Reshaping a nanobody against a DUF4351 protein

The surface that concerns us lay on two helical stretches of a small protein and the loops just after them, where greasy side chains sat among polar ones. That target was a DUF4351 domain-containing protein from Candidatus Scybalocola faecigallinarum, and the binder was a nanobody. Every binding verdict here rested on how well a predicted structure scored, so structures and outcomes alike were computed, not measured.

The target sequence: MLLELMLKDERQEGLLAGRREDIFQLLEMCGEIPEDIRSKINAQTDENVLKKWHIAAAKASSVDEFRDHMQ

The starting nanobody: QVQLQESGGGLVQPGGSLRLSCAASGSIFSITKAGWYRQAPGKQREQVATIASNGSTKYADSVKGRFTISRDNAKNTVYLQMNSLKPEDTAVYYCNALVYDSDGDYHLSWGQGTQVTVSS

Here is the predicted structure of the unmutated complex.
């Protein structure tokens, strides 16, 4: 039981970290990432929110446009 | 599925020019974002130039006025025109592109890299 919880936590953190890195890469194509945005992305643990932000980053032509979709 | 292939690298003298190409292959609808990055031996990879979905471009200060990124969606290709090359531009150049495929999916992919060497 404890080992299963530890392995599940590691898989979840790996998925979240990968999603965050993709978001950062996509935003860096648009411009400098403000620290408040970077902190919000690093603090987000809801996979569904990170999925929505990933799509928003893919579509955005500027960091300001992305910020408008960050809700 | 989506593959990126860089070409156009080589050995050039200071002051010379090269044009890099990054061709996307597969079932591709468009390239939406792209960037050129470079990595010299023993250094971190750095962003050189980017082009956003709306066509806006951004350049590293070290290449402004010398390099130009462009995109040709009819050919699914991104270009980097490099003029007035300097020895400090020596690096492996990589393209990274967000591709919208014909199935409606986005793919963020890296090319394999092409060597640019500026030396007299």
């Amino acid at each position: 039981m404890l080992l299963e919880l530890m392995l599940k936590d590691e898989r979840q953190e790996g998925l979240l970290a990968g999603r965050r890195e993709d978001i950062f890469q996509l935003l860096e194509m648009c411009g400098e990432i403000p620290e408040d945005i970077r902190s919000k992305i690093n603090a987000q643990t809801d996979e569904n929110v990170l999925k929505k932000w990933h799509i928003a980053a893919a579509k955005a032509s500027s960091v300001d446009e992305f910020r408008d979709h960050m809700q | 599925q989506v593959q990126l292939q860089e070409s156009g690298g080589g050995l050039v003298q200071p002051g010379g020019s090269l044009r890099l190409s990054c061709a996307a292959s597969g079932s591709i609808f468009s390239i939406t974002k792209a960037g050129w990055y470079r990595q010299a031996p023993g250094k971190q990879r750095e962003q050189v130039a980017t082009i956003a979905s709306n066509g806006s471009t951004k350049y590293a200060d070290s290449v402004k006025g010398r390099f130009t990124i462009s995109r040709d969606n009819a050919k699914n290709t991104v270009y980097l025109q490099m003029n007035s090359l300097k020895p400090e531009d020596t690096a492996v150049y990589y393209c990274n592109a967000l591709v919208y495929d014909s199935d409606g999916d986005y793919h963020l992919s890296w090319g394999q890299g092409t060597q640019v060497t500026v030396s007299s």

Residues were numbered sequentially along each chain, without an antibody scheme. Each mutant was made from the best design so far and compared with it.

We began with L98->F in the binder's CDR3, which seemingly left predicted affinity about the same. Neither the starting leucine nor the larger aromatic ring gave a reliable placement on the target, and the starting design stayed.

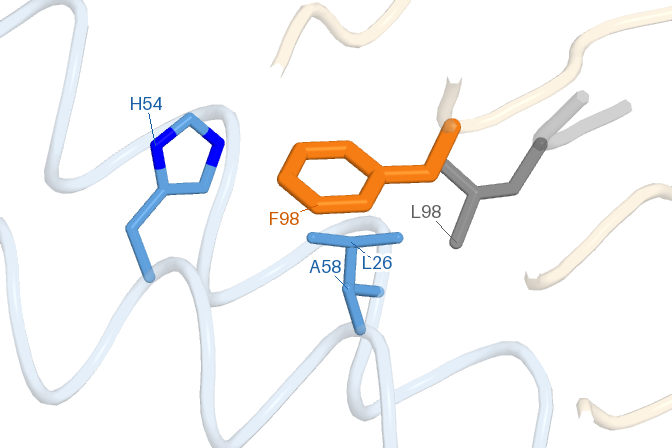
L98->F near target L26, H54 and A58, with the old side chain gray, the new one orange and the target blue. Each close-up shows one of several predicted models, with close polar atoms joined by dashes; the description keeps to bonds found in a majority of the models.

Introduced together, K33->F and G35->Y in CDR1 and L108->I in CDR3 were a setback for predicted binding. They removed a charge and added two rings, but there was still no dependable pose to explain the loss.

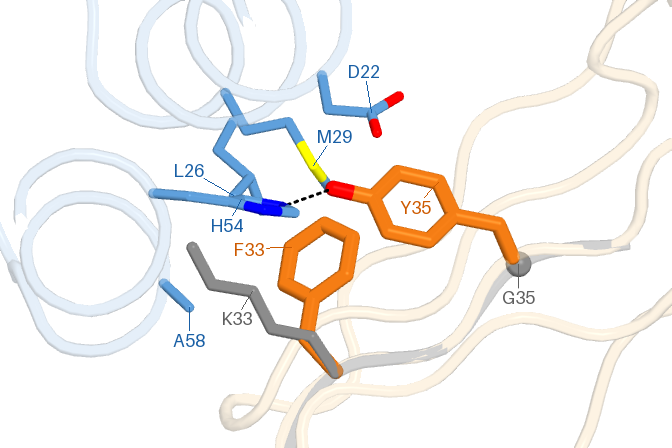
K33->F and G35->Y near target D22, L26, M29, H54 and A58, with the old binder laid onto the new pose.

The short version for K33->Y, A34->G and L108->K was worse predicted binding. CDR1 traded its lysine for a ring and CDR3 gained a charge, but the binder's position remained uncertain, and so did the cause.

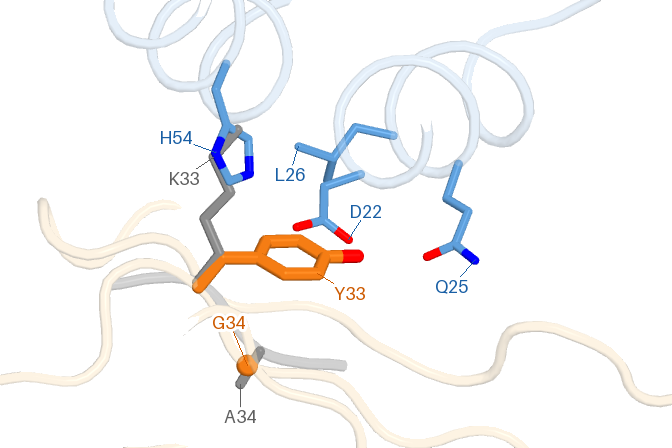
K33->Y and A34->G near target D22, Q25, L26 and H54, with the old binder laid onto the new pose.

For L98->V, the call was that predicted binding went sharply up. A credible pose appeared, with the valine nestled against the target's L26, M29 and A58. Since leucine and phenylalanine had not achieved this, the patch probably suited a short, branched hydrophobic group. This became the best design so far.

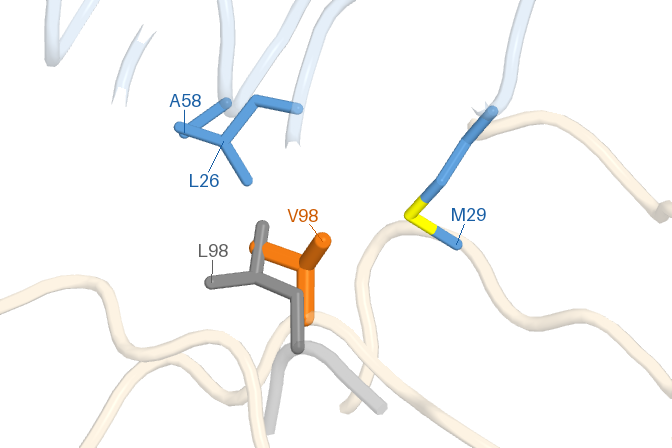
L98->V with target L26, M29 and A58.

With S53->V and N54->T in CDR2, plus L108->H, predicted recognition of the target was far poorer. Binder S53 had hydrogen-bonded to the backbone of target K59, N54 had held target S61 through packing and a backbone bond, and L108 had rested on target Q25. Valine had no hydroxyl to offer, which may have mattered, but the whole pose became uncertain and no single mutation could be blamed.

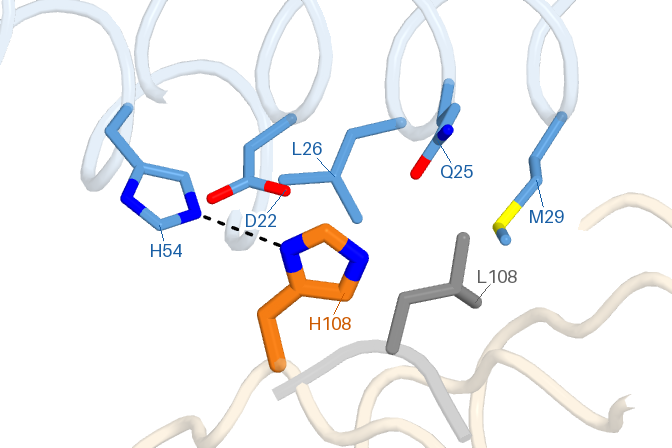
L108->H near target D22, Q25, L26, M29 and H54.

The combination of K33->R, S53->G and S102->T was predicted to reduce affinity. Binder K33 had bonded to the target backbone at L26, A57 and A60 while touching M29 and A58. Arginine bonded to L26, A57 and A58 instead and still touched M29. Glycine lost the bond to target K59, and position 102 in CDR3 had no lasting contact either way. Bonds from binder T32, Q47 and N54 also vanished, so a thinner polar network was a plausible cause.

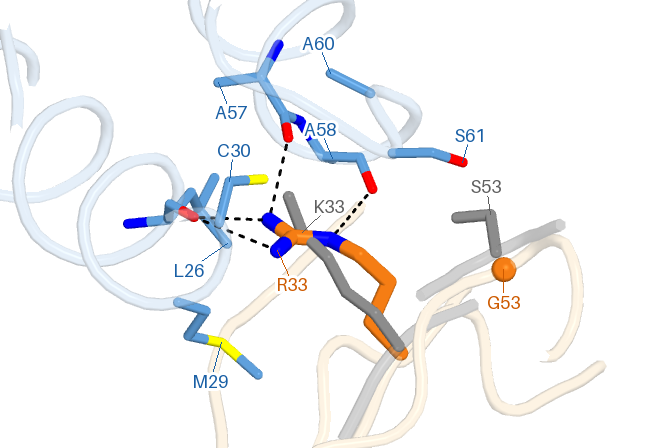
K33->R and S53->G with target L26, M29, C30, A57, A58, A60 and S61.

Next came K33->R, N54->D and Y106->F, and predicted affinity was much lower. Binder Y106, in CDR3, had lain against target A58 and K59. Each mutation looked conservative, yet together they left no trustworthy pose from which to separate their effects.

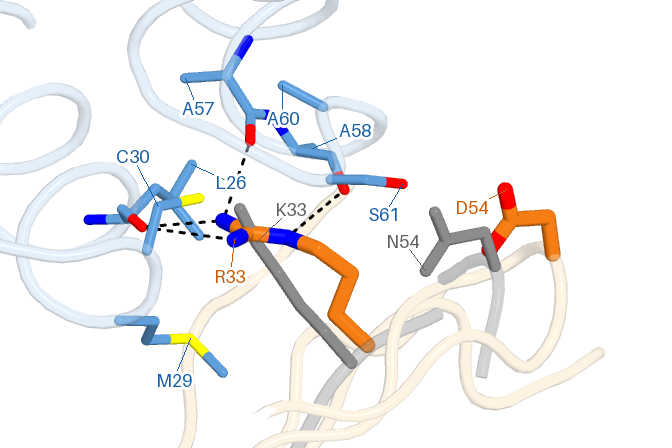
K33->R and N54->D near target L26, M29, C30, A57, A58, A60 and S61.

Brought in together, N54->M, Y106->Q and L108->F were a major setback for modelled binding. They replaced the binder's contacts with target S61, A58, K59 and Q25 all at once, and the placement became unreliable. Losing the ring at 106 was only one possible reason.

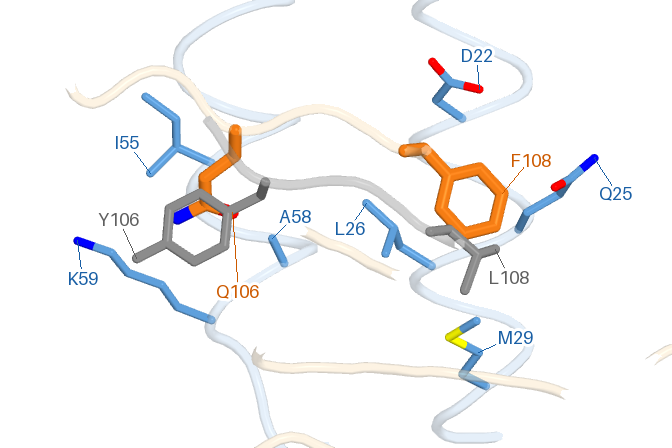
Y106->Q and L108->F near target D22, Q25, L26, M29, I55, A58 and K59.

For K33->I, S53->Y and Y106->E, the short version was far worse predicted binding. Isoleucine could not donate the lysine's hydrogen bonds, tyrosine was much bulkier than serine, and glutamate put a charge where a ring had packed. Any of these might have cost the binder its defined pose.

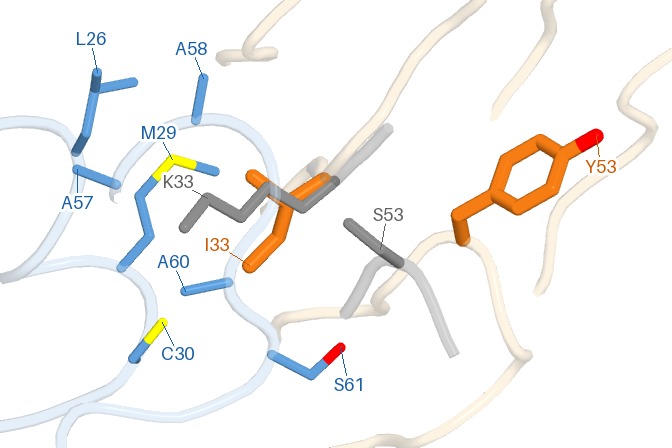
K33->I and S53->Y near target L26, M29, C30, A57, A58, A60 and S61, with the mutant laid onto the earlier pose.

The call for N96->Y, V98->F and Y106->R, all in CDR3, was that computed binding fell steeply. Binder N96 had only grazed target M29, whereas V98 and Y106 had both packed against target A58. No convincing pose survived. That fitted a preference for a small residue at 98, although this mutant did not isolate it.

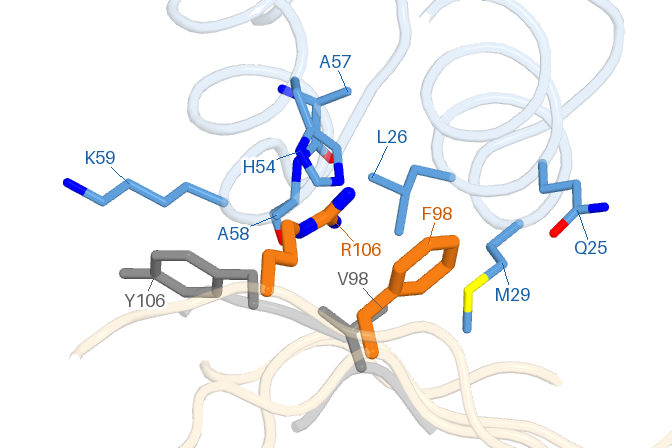
Y106->R and V98->F near target Q25, L26, M29, H54, A57, A58 and K59, with the mutant laid onto the earlier pose.

In the mutant with K33->R, A52->F and N96->R, predicted recognition improved. R33 kept the lysine's bonds to the backbone of target L26, A57 and A60, though it no longer packed on A58. In CDR2, the alanine had touched only target S61, and F52 reached C30 as well. The long R96 side chain made a new hydrogen bond to target Q25.

Nearby, the binder's framework Q47 moved its backbone partner from target E28 to M29, N54 exchanged its backbone bond to S61 for a side-chain one, and T32 lost its bond to target A58. The wider reach at 52 and 96 may have helped, but the credit was shared. All three mutations went forward in the new best design so far.

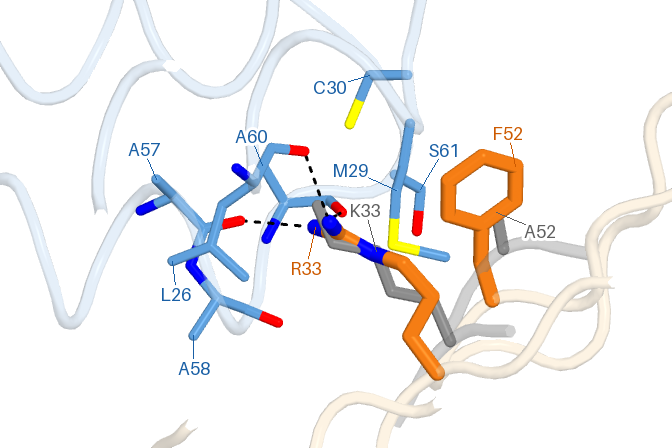
K33->R and A52->F with target L26, M29, C30, A57, A58, A60 and S61.

On its own, F52->L was predicted to be affinity-reducing. Leucine still touched target C30 and S61, while binder N54 returned to packing and a backbone bond at S61. Perhaps the broad, flat ring covered this spot better, or held its neighbor in a better position.

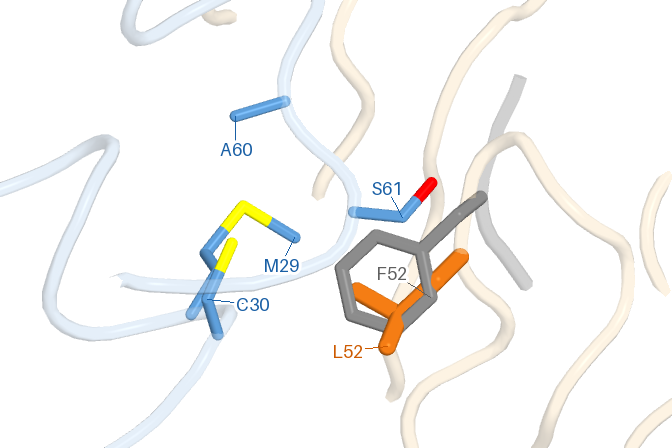
F52->L with target M29, C30, A60 and S61.

With R33->P in CDR1 and T50->P and K58->T in CDR2, predicted affinity seemed far lower. P33 lay against target M29 and A58 but could donate no hydrogen bonds. Binder T58 lost the lysine's bond to the backbone of target C30, position 50 still only brushed M29, and binder Y106 shifted from target K59 toward H54. The missing bonds were a likely cause, although two prolines could also have strained the binder.

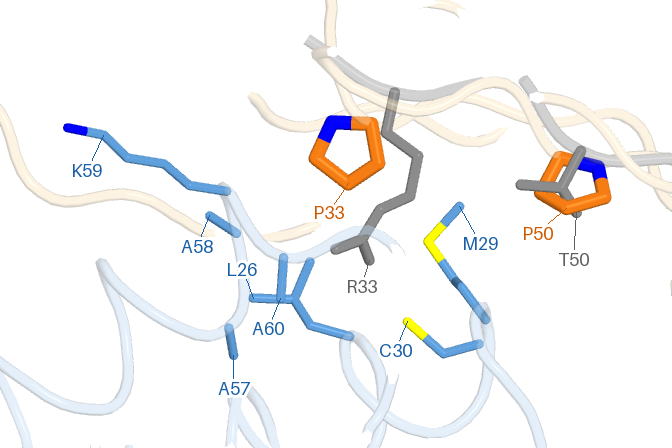
R33->P and T50->P with target L26, M29, C30, A57, A58, K59 and A60.

As a set, R33->K, N54->T and V98->L were a large setback for predicted binding. Lysine kept the arginine's backbone bonds, and leucine touched target L26 and A58 just as valine had. Threonine lost the hydrogen bond to target S61, and binder Y106 came off K59. These losses hardly explained so large a drop, but the earlier single mutation at 98 suggested that leucine fitted poorly despite reaching the same residues.

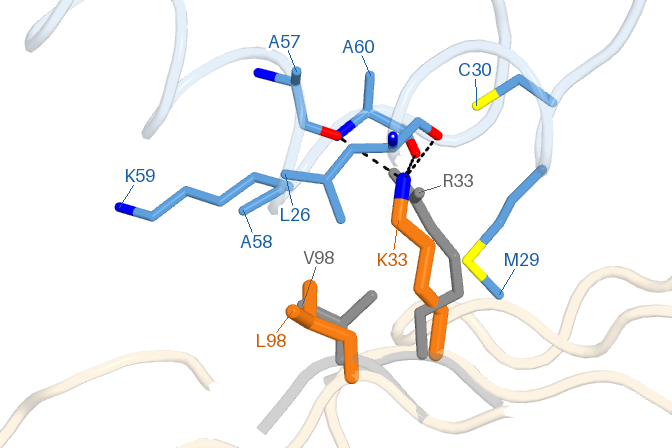
R33->K and V98->L with target L26, M29, C30, A57, A58, K59 and A60.

The short version for Y106->N was weaker predicted binding. The tyrosine had spread across target I55, A58 and K59. Asparagine reached only A58, and binder V98 lost its own contact there. The ring apparently both covered the helix and supported the packing beside it.

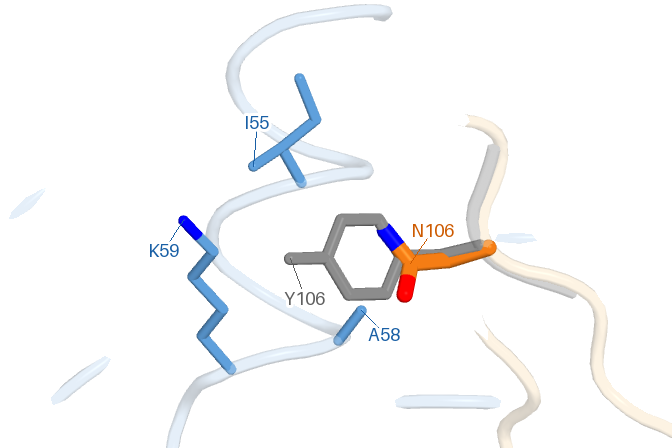
Y106->N with target I55, A58 and K59.

For R33->Q, the call was that predicted binding dropped sharply. Glutamine bonded to the backbone of target A57, A58 and A60, but lost the bond to L26 and the packing on M29, which binder F52 now touched. Backbone carbonyls near a helix end welcome positive charge, so a shorter, neutral side chain was probably a poor substitute for one that bridged both helices.

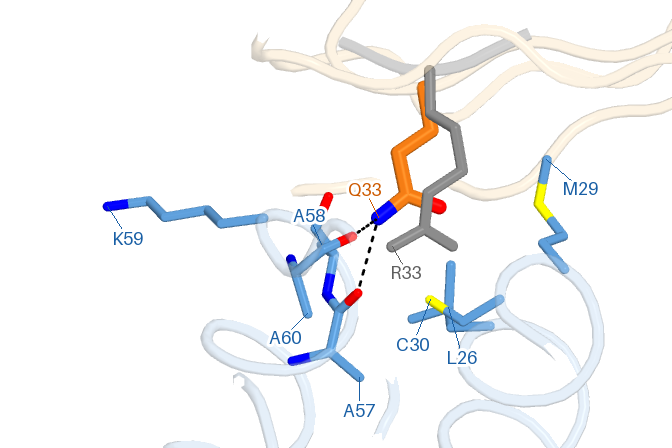
R33->Q with target L26, M29, C30, A57, A58, K59 and A60.

With N54->D, S102->T and H107->I, modelled recognition of the target improved. Aspartate kept the hydrogen bond to target S61, and its charge may have made it a better acceptor. CDR3 positions 102 and 107 had no persistent target contact before or after, so the contacts did not settle where the gain came from. All three mutations were kept.

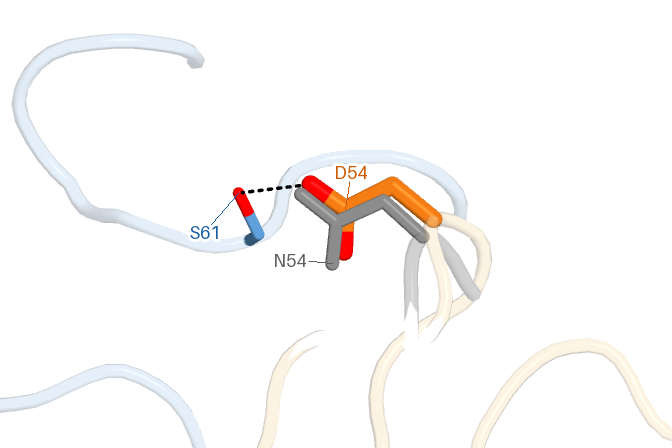
N54->D with target S61.

That mutant was the best overall, carrying K33->R, A52->F, N54->D, N96->R, L98->V, S102->T and H107->I. Its predicted binding was far better than at the start, though confidence in the interface was only moderate.

The final sequence: QVQLQESGGGLVQPGGSLRLSCAASGSIFSITRAGWYRQAPGKQREQVATIFSDGSTKYADSVKGRFTISRDNAKNTVYLQMNSLKPEDTAVYYCRAVVYDTDGDYILSWGQGTQVTVSS

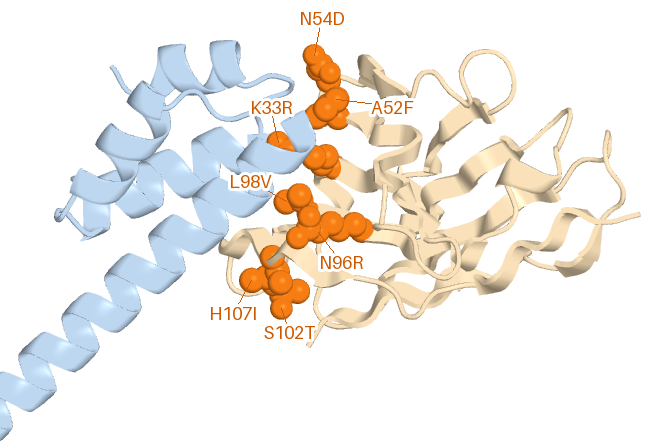
The whole final complex, with the target pale blue, the binder pale orange and the side chains changed from the start as orange spheres.

So what did this target want? The predictions favored a long, positive side chain at binder position 33, finally an arginine bonding to the target backbone at L26, A57, A58 and A60. They favored a compact valine at 98 against target L26 and A58, and aromatic rings at 52, over C30 and S61, and at 106, over I55 and A58. These four positions had support from single mutations.

The remaining contacts were less directly tested. Binder Q47, S53 and K58 bonded to the target backbone at M29, K59 and C30, respectively. Binder D54 bonded to target S61, R96 bonded to Q25, and L108 packed against Q25 and L26. The predictions argued against a neutral residue at 33, anything bulkier than valine at 98, and giving up either ring. They also discouraged removing polar contacts around the ends of the target's helices.